# Minibinder mutants against a CinA C-terminal domain protein

The target is a bacterial CinA C-terminal domain-containing protein, and the sequence used may be one domain of it. The binding site comprised a β-strand and the helices and loops around it.

Target sequence: MPSPDRHPVSADLPSSEPVLLDELAERLVQRLRERSWTIATGESLTAGLVSSTIASVPGCSAVFRGTVVAYAPEVKTEVLNVPEELLRQGIVTEEVARALAEGARSRLGATVGIGTTGAAGPDGHDGMPAGTACIAVCSPSGERVRTLRVTGDRSQVRHAVTQAAVEAALETLEAGE

Starting minibinder, 71 residues: GFRLTPKEFFALSDSEKLSIVKAEPTVASYIMADKDGNAYSIVPTFKDGKLTLKESRRSDGSVVRIKTIPQ

This is the structural model for those sequences.
Amino acid sequence: MPSPDRHPVSADLPSSEPVLLDELAERLVQRLRERSWTIATGESLTAGLVSSTIASVPGCSAVFRGTVVAYAPEVKTEVLNVPEELLRQGIVTEEVARALAEGARSRLGATVGIGTTGAAGPDGHDGMPAGTACIAVCSPSGERVRTLRVTGDRSQVRHAVTQAAVEAALETLEAGE
Amino acid sequence: GFRLTPKEFFALSDSEKLSIVKAEPTVASYIMADKDGNAYSIVPTFKDGKLTLKESRRSDGSVVRIKTIPQ
Repeated sequence: MPSPDRHPVSADLPSSEPVLLDELAERLVQRLRERSWTIATGESLTAGLVSSTIASVPGCSAVFRGTVVAYAPEVKTEVLNVPEELLRQGIVTEEVARALAEGARSRLGATVGIGTTGAAGPDGHDGMPAGTACIAVCSPSGERVRTLRVTGDRSQVRHAVTQAAVEAALETLEAGE
Repeated sequence: GFRLTPKEFFALSDSEKLSIVKAEPTVASYIMADKDGNAYSIVPTFKDGKLTLKESRRSDGSVVRIKTIPQ
């Protein structure tokens, strides 16, 4: 599917995804290629949407190492090496998001790691109201960690967090330029 | 609850906006949908005794409004 040369589509065929996310994903892949960097994701609430967004870009195989969807707490610890003590302190936290990002980066042998955790809804999770999410990006040029408060249904929350994660990764790659 | 639109949020009094933002000091961005389902980012910044709220469309990143509130 071509992007960013996304062609006009008639009003009878609406896209379910914003044009901006497709453009951001294309830029992310481009910036990674320019640096000869690779990327991996450790995803909880987004459940593979960040990786799917990256994978939608033609030529992504040069930069995209893969993903671990660490939905169950045991997977976070056993696969991504998230310290069990962090999980006991809270799952929807910036610390867990950072650990997911670093775990994915390390285990998949990538330059950049993205981590996501949160309460997609409709119910809250881990004592946090629905729509609360944390994202992290780990790279050689530094870390970005952010807490988001999203209003909307489960699909809207997961999509908004996905876009924020791609944005944070881009900002990390473009920092110091 | 959680289902404030951007219009509803910006219609709150200055003290109500301050109260919401200060109750969750770790939140870097609020993401709200309007009645048609369009999503917006509202980024709070505290500087020099003022709260600045910058609203942007998530579909294209364009700025909708910026509101500054003295503390």

All structures and effects on binding described here were predicted by computation, and none should be taken as an experimental result.

The target strand ran from Val145 to Thr151, with Glu94, Gln156, Ala160, Gln163 and Glu167 in nearby helices. Binder residues 28 to 31 lay along this strand, joined to it by backbone hydrogen bonds. Each mutant was made from and compared with the baseline, meaning the best design up to that point.

## The helix contact and the ends of the paired segment

Arg58→Val changed a binder loop residue that lay against target Ala160 and Gln163 and hydrogen-bonded with both. The mutation was expected to reduce affinity sharply. The mutant could not be placed reliably on the target, so its contacts were unknown. Valine is short and has no side-chain donor, which probably cost the loop its hold on the helix.

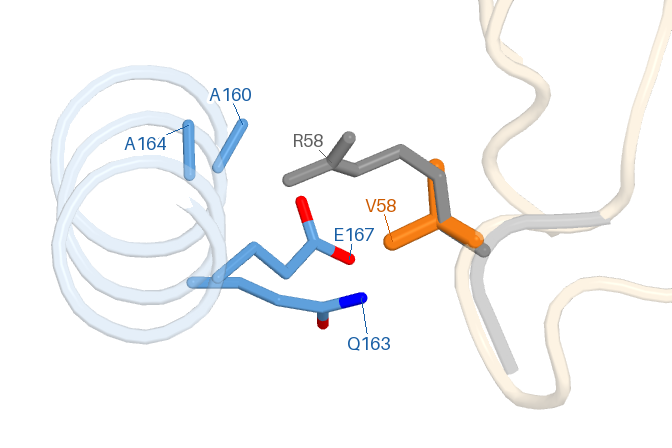
Arg58→Val overlaid on the baseline pose, with the old side chain in gray, the new one in orange, and target Ala160, Gln163, Ala164 and Glu167 in blue. Each close-up shows one of several predicted models, with close polar atoms joined by dashes; the text counts only contacts that most of the models share.

In the binder strand, Met32→Gln replaced a residue that only grazed target Thr151. A large reduction in affinity was expected, and no dependable model of the complex emerged. So light a contact did not explain the loss, although methionine may have supported the binder's own fold.

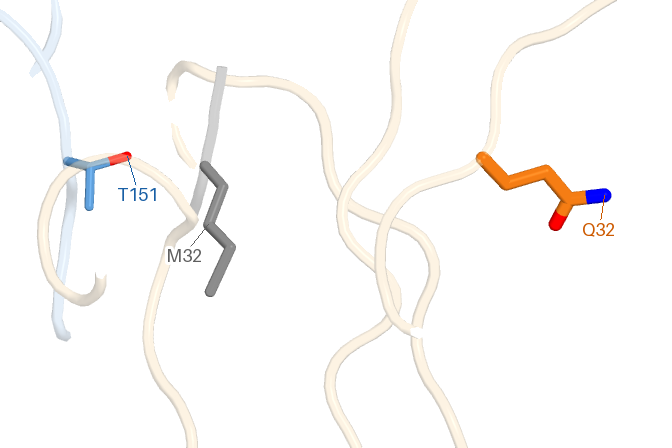
Met32→Gln overlaid on the baseline pose, beside target Thr151.

Ala28→Leu enlarged the loop residue just before the binder strand, whose backbone hydrogen-bonded with that of target Thr147. This was expected to reduce affinity greatly, and it left the binding mode uncertain. A bulky nonpolar group may have fitted poorly where the two backbones met.

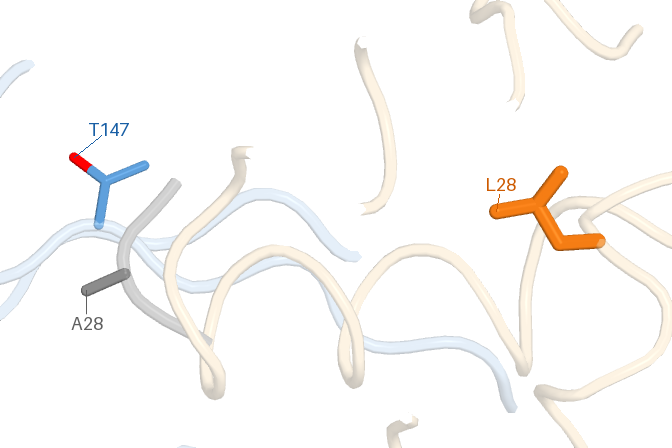
Ala28→Leu overlaid on the baseline pose, beside target Thr147.

Ala28→Asp put a short acid in place of the same alanine opposite target Thr147. It was expected to enhance affinity, and the mutant became the baseline. Asp28 kept the backbone pairing, added a side-chain hydrogen bond to the Thr147 backbone and rested against target Arg146. These gains apparently outweighed the like charge of nearby target Glu94. Leucine could not have made the added bond, which may partly explain the difference between the two mutants.

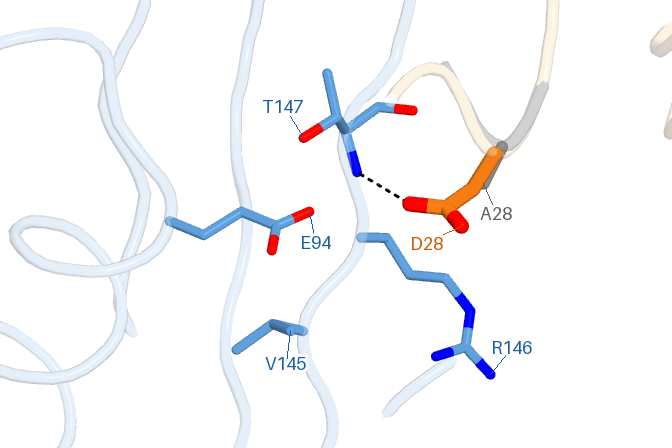
Ala28→Asp with target Glu94, Val145, Arg146 and Thr147.

## Around the target's Arg146 and Arg149

Ser29→Glu altered a binder strand residue that paired through its backbone with target Thr147 and Arg149. Enhanced affinity was expected, and the baseline became Ala28→Asp/Ser29→Glu. With the pairing intact, glutamate formed a salt bridge to target Arg146 and lay against Leu148. Its reach and charge probably paid for a close approach to another acid, target Glu167.

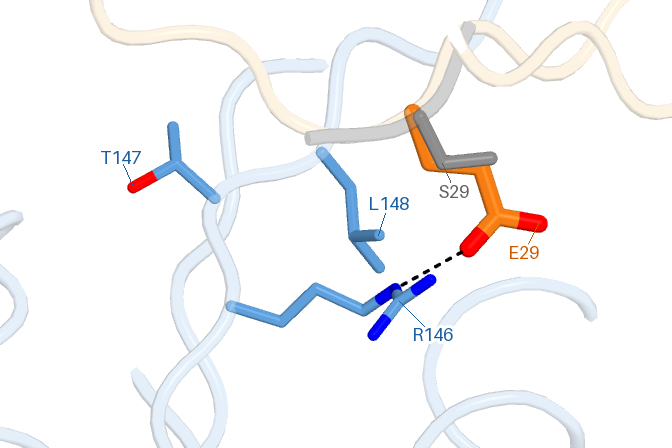
Ser29→Glu with target Arg146, Thr147 and Leu148.

Val27→Asn swapped a binder loop valine, which leaned on target Arg149, for a polar residue of similar size. The swap was expected to reduce affinity substantially, and the mutant had no trustworthy placement. Arginine offers a hydrocarbon stem as well as a charged tip, and valine may have covered it better than an amide could.

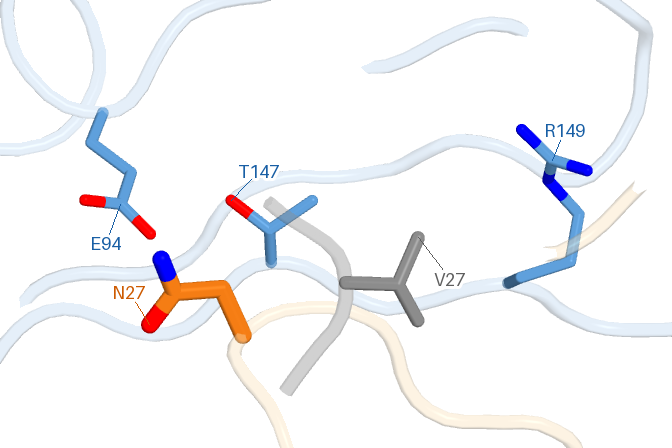
Val27→Asn overlaid on the baseline pose, with target Glu94, Thr147 and Arg149.

Near the binder's N-terminus, Arg3→Tyr replaced a loop residue in marginal contact with target Thr151. Affinity was expected to stay about the same, and Arg3 was retained. Tyrosine made no consistent target contact, suggesting that this position contributed little. Elsewhere, binder Glu29 no longer sat close to target Glu167, with no evident net benefit.

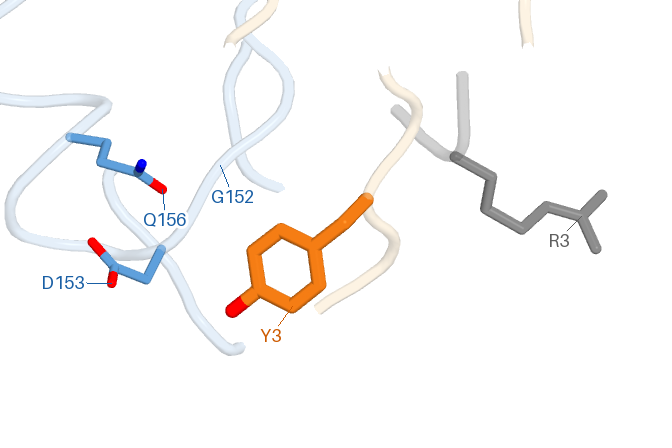
Arg3→Tyr with target Gly152, Asp153 and Gln156.

Glu24→Arg reversed the charge of a binder loop residue that formed a salt bridge with target Arg149. The expected result was a steep reduction in affinity. No reliable complex was obtained, but the likely cause was electrostatic: the mutation removed the acidic partner of Arg149 and put another positive charge in its place.

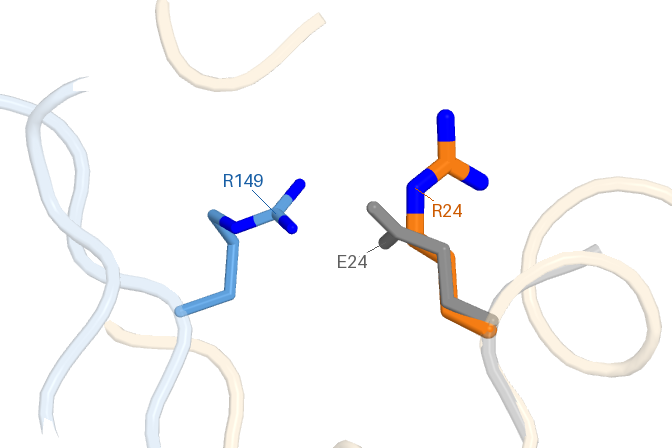
Glu24→Arg overlaid on the baseline pose, beside target Arg149.

## The binder strand opposite target Arg149 to Thr151

Ala33→Phe introduced an aromatic ring farther along the binder strand, where the alanine backbone had hydrogen-bonded to target Thr151. This mutation was expected to enhance affinity greatly, and it was carried forward with Asp28 and Glu29. In place of that hydrogen bond, Phe33 packed against target Val150 and Gln156. Binder Arg3 also gained contact with target Gly152, and binder Glu24 settled against target Arg149. The ring probably covered surface between the target's strand and helix that a methyl group could not reach.

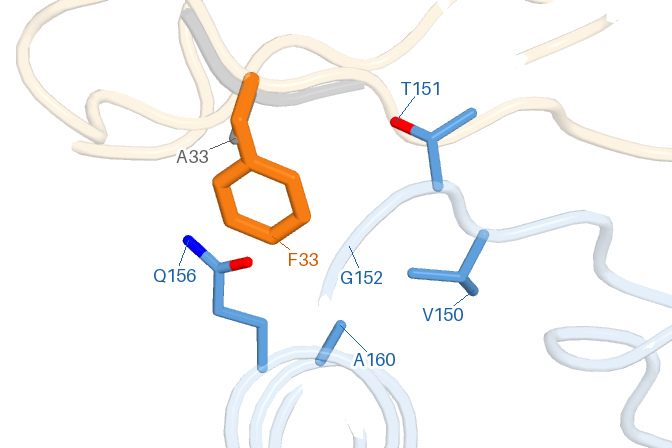
Ala33→Phe with target Val150, Thr151, Gly152, Gln156 and Ala160.

Tyr30→Glu exchanged a binder strand residue that lay against target Arg149 for an acid. It was expected to reduce affinity severely, and the mutant's position on the target was unresolved. Although glutamate could in principle pair with arginine, the result suggested that opposite charge was no substitute here for the broad surface of a ring.

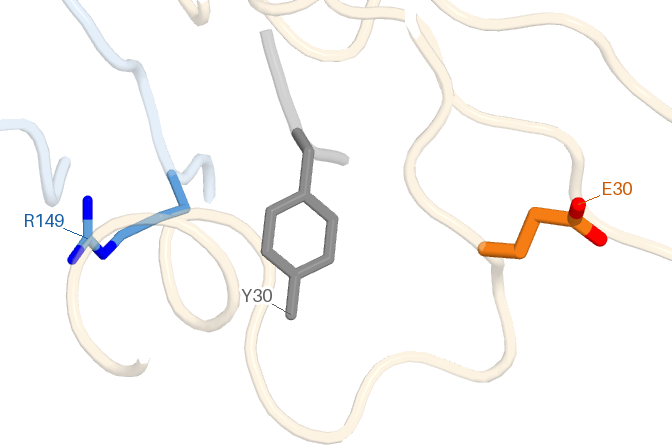
Tyr30→Glu overlaid on the baseline pose, beside target Arg149.

Ile31→Met changed a binder residue that touched target Leu148, Val150 and Ala160 while its backbone bonded to Arg149 and Thr151. Reduced affinity was expected, so isoleucine stayed. Methionine preserved all of these contacts, though binder Arg58 lost its packing against target Gln163. The local contacts did not explain the decline. One possibility was that the stiffer, β-branched isoleucine better suited both the strand and the nonpolar patch.

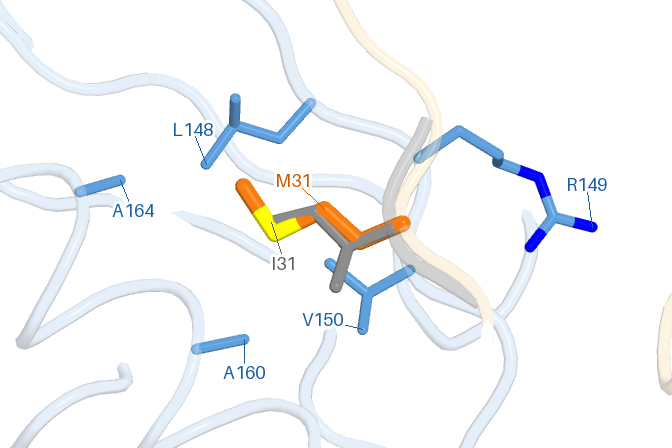
Ile31→Met with target Leu148, Arg149, Val150, Ala160 and Ala164.

## The binder's N-terminal loop and the start of its strand

Arg3→His altered the binder loop residue that now rested on target Gly152. It was expected to leave affinity essentially unchanged and was not carried forward. Histidine only brushed target Thr151 and Gly152. Together with the tyrosine mutant, this pointed to a tolerant position at the rim of the interface.

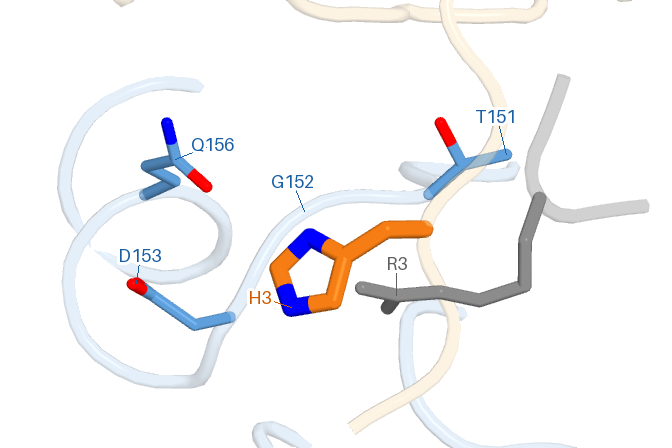
Arg3→His with target Thr151, Gly152, Asp153 and Gln156.

Tyr30→Gly removed the binder's aromatic side chain from beside target Arg149 altogether. The removal was expected to reduce affinity drastically, and no credible binding arrangement was found. As with glutamate, loss of the ring was a plausible cause, and the flexibility of glycine may also have loosened the strand.

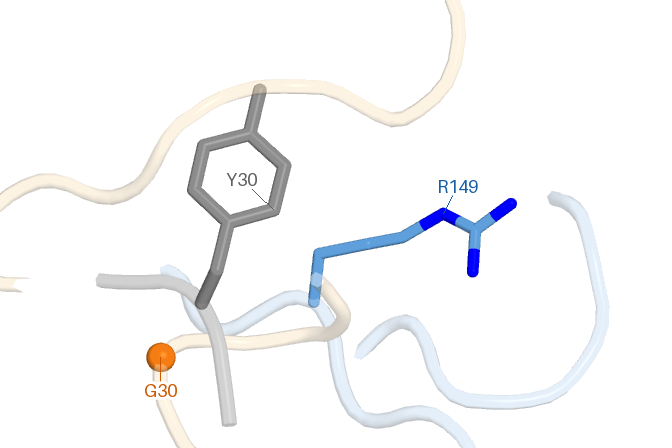
Tyr30→Gly overlaid on the baseline pose, beside target Arg149.

Phe2→Ile put a smaller hydrophobic residue at a binder loop position that contacted target Arg149 and Thr151. No appreciable change in affinity was expected, and the baseline kept Phe2. Isoleucine just reached Thr151, while binder Arg3 and Glu24 lost their packing against target Gly152 and Arg149, respectively. Those packing contacts therefore seemed to matter little, which also suggested that the benefit of Phe33 came mainly from its own ring.

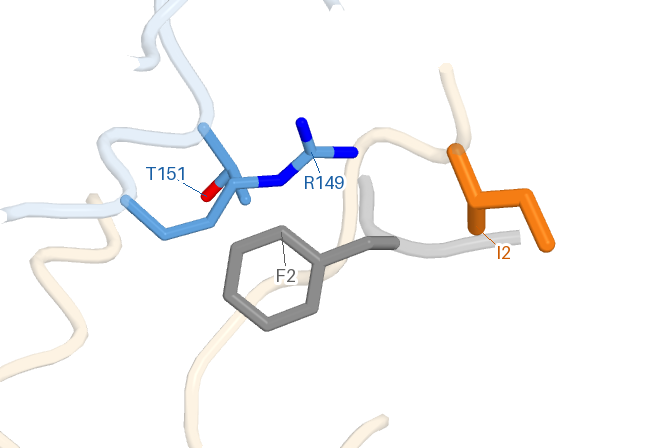
Phe2→Ile with target Arg149 and Thr151.

Glu29→Tyr replaced the binder acid that formed a salt bridge with target Arg146, touched Leu148 and paired with the backbones of Thr147 and Arg149. The mutation was expected to reduce affinity, and glutamate was kept. Tyrosine lay against Arg146 and Leu148 and still paired with Arg149, but the salt bridge and the Thr147 bond were gone, as was the contact of binder Arg3 with target Gly152. Packing alone apparently did not make up for the lost polar interactions.

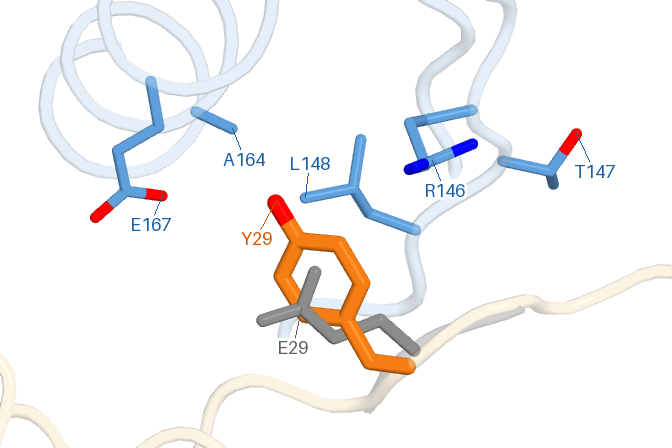
Glu29→Tyr with target Arg146, Thr147, Leu148, Ala164 and Glu167.

## The interface as a whole

The best design was Ala28→Asp/Ser29→Glu/Ala33→Phe. Together these mutations were expected to enhance affinity greatly over the starting design, and the interface was predicted with confidence.

Its sequence: GFRLTPKEFFALSDSEKLSIVKAEPTVDEYIMFDKDGNAYSIVPTFKDGKLTLKESRRSDGSVVRIKTIPQ

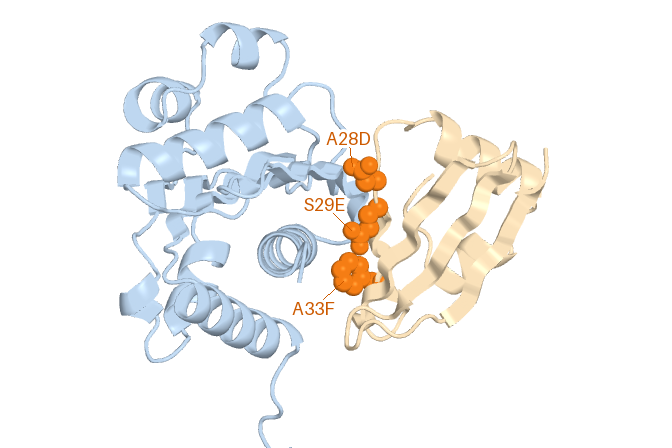
The whole final complex, with the target in pale blue, the binder in pale orange and the side chains that differ from the start as orange spheres.

The predictions favored a binder that paired its backbone with target Thr147, Arg149 and Thr151, with acidic side chains at one end of that segment and hydrophobic ones at the other. Near target Arg146, this meant a short hydrogen-bond acceptor at binder position 28 and a salt-bridging glutamate at 29. Toward target Val150, it meant isoleucine at 31, methionine rather than glutamine at 32, and a phenylalanine ring at 33. Target Arg149 was best surrounded by an acid at binder position 24, a nonpolar residue at 27 and an aromatic ring at 30. Binder Arg58 supplied the long, positive side chain that reached target Ala160, Gln163 and, in the best design, Glu167.

Binder positions 2 and 3 tolerated the mutations tried. The predictions disfavored a positive charge at 24, a polar amide at 27 or 32, leucine at 28, tyrosine at 29, loss of the ring at 30, methionine at 31 and a short nonpolar residue at 58.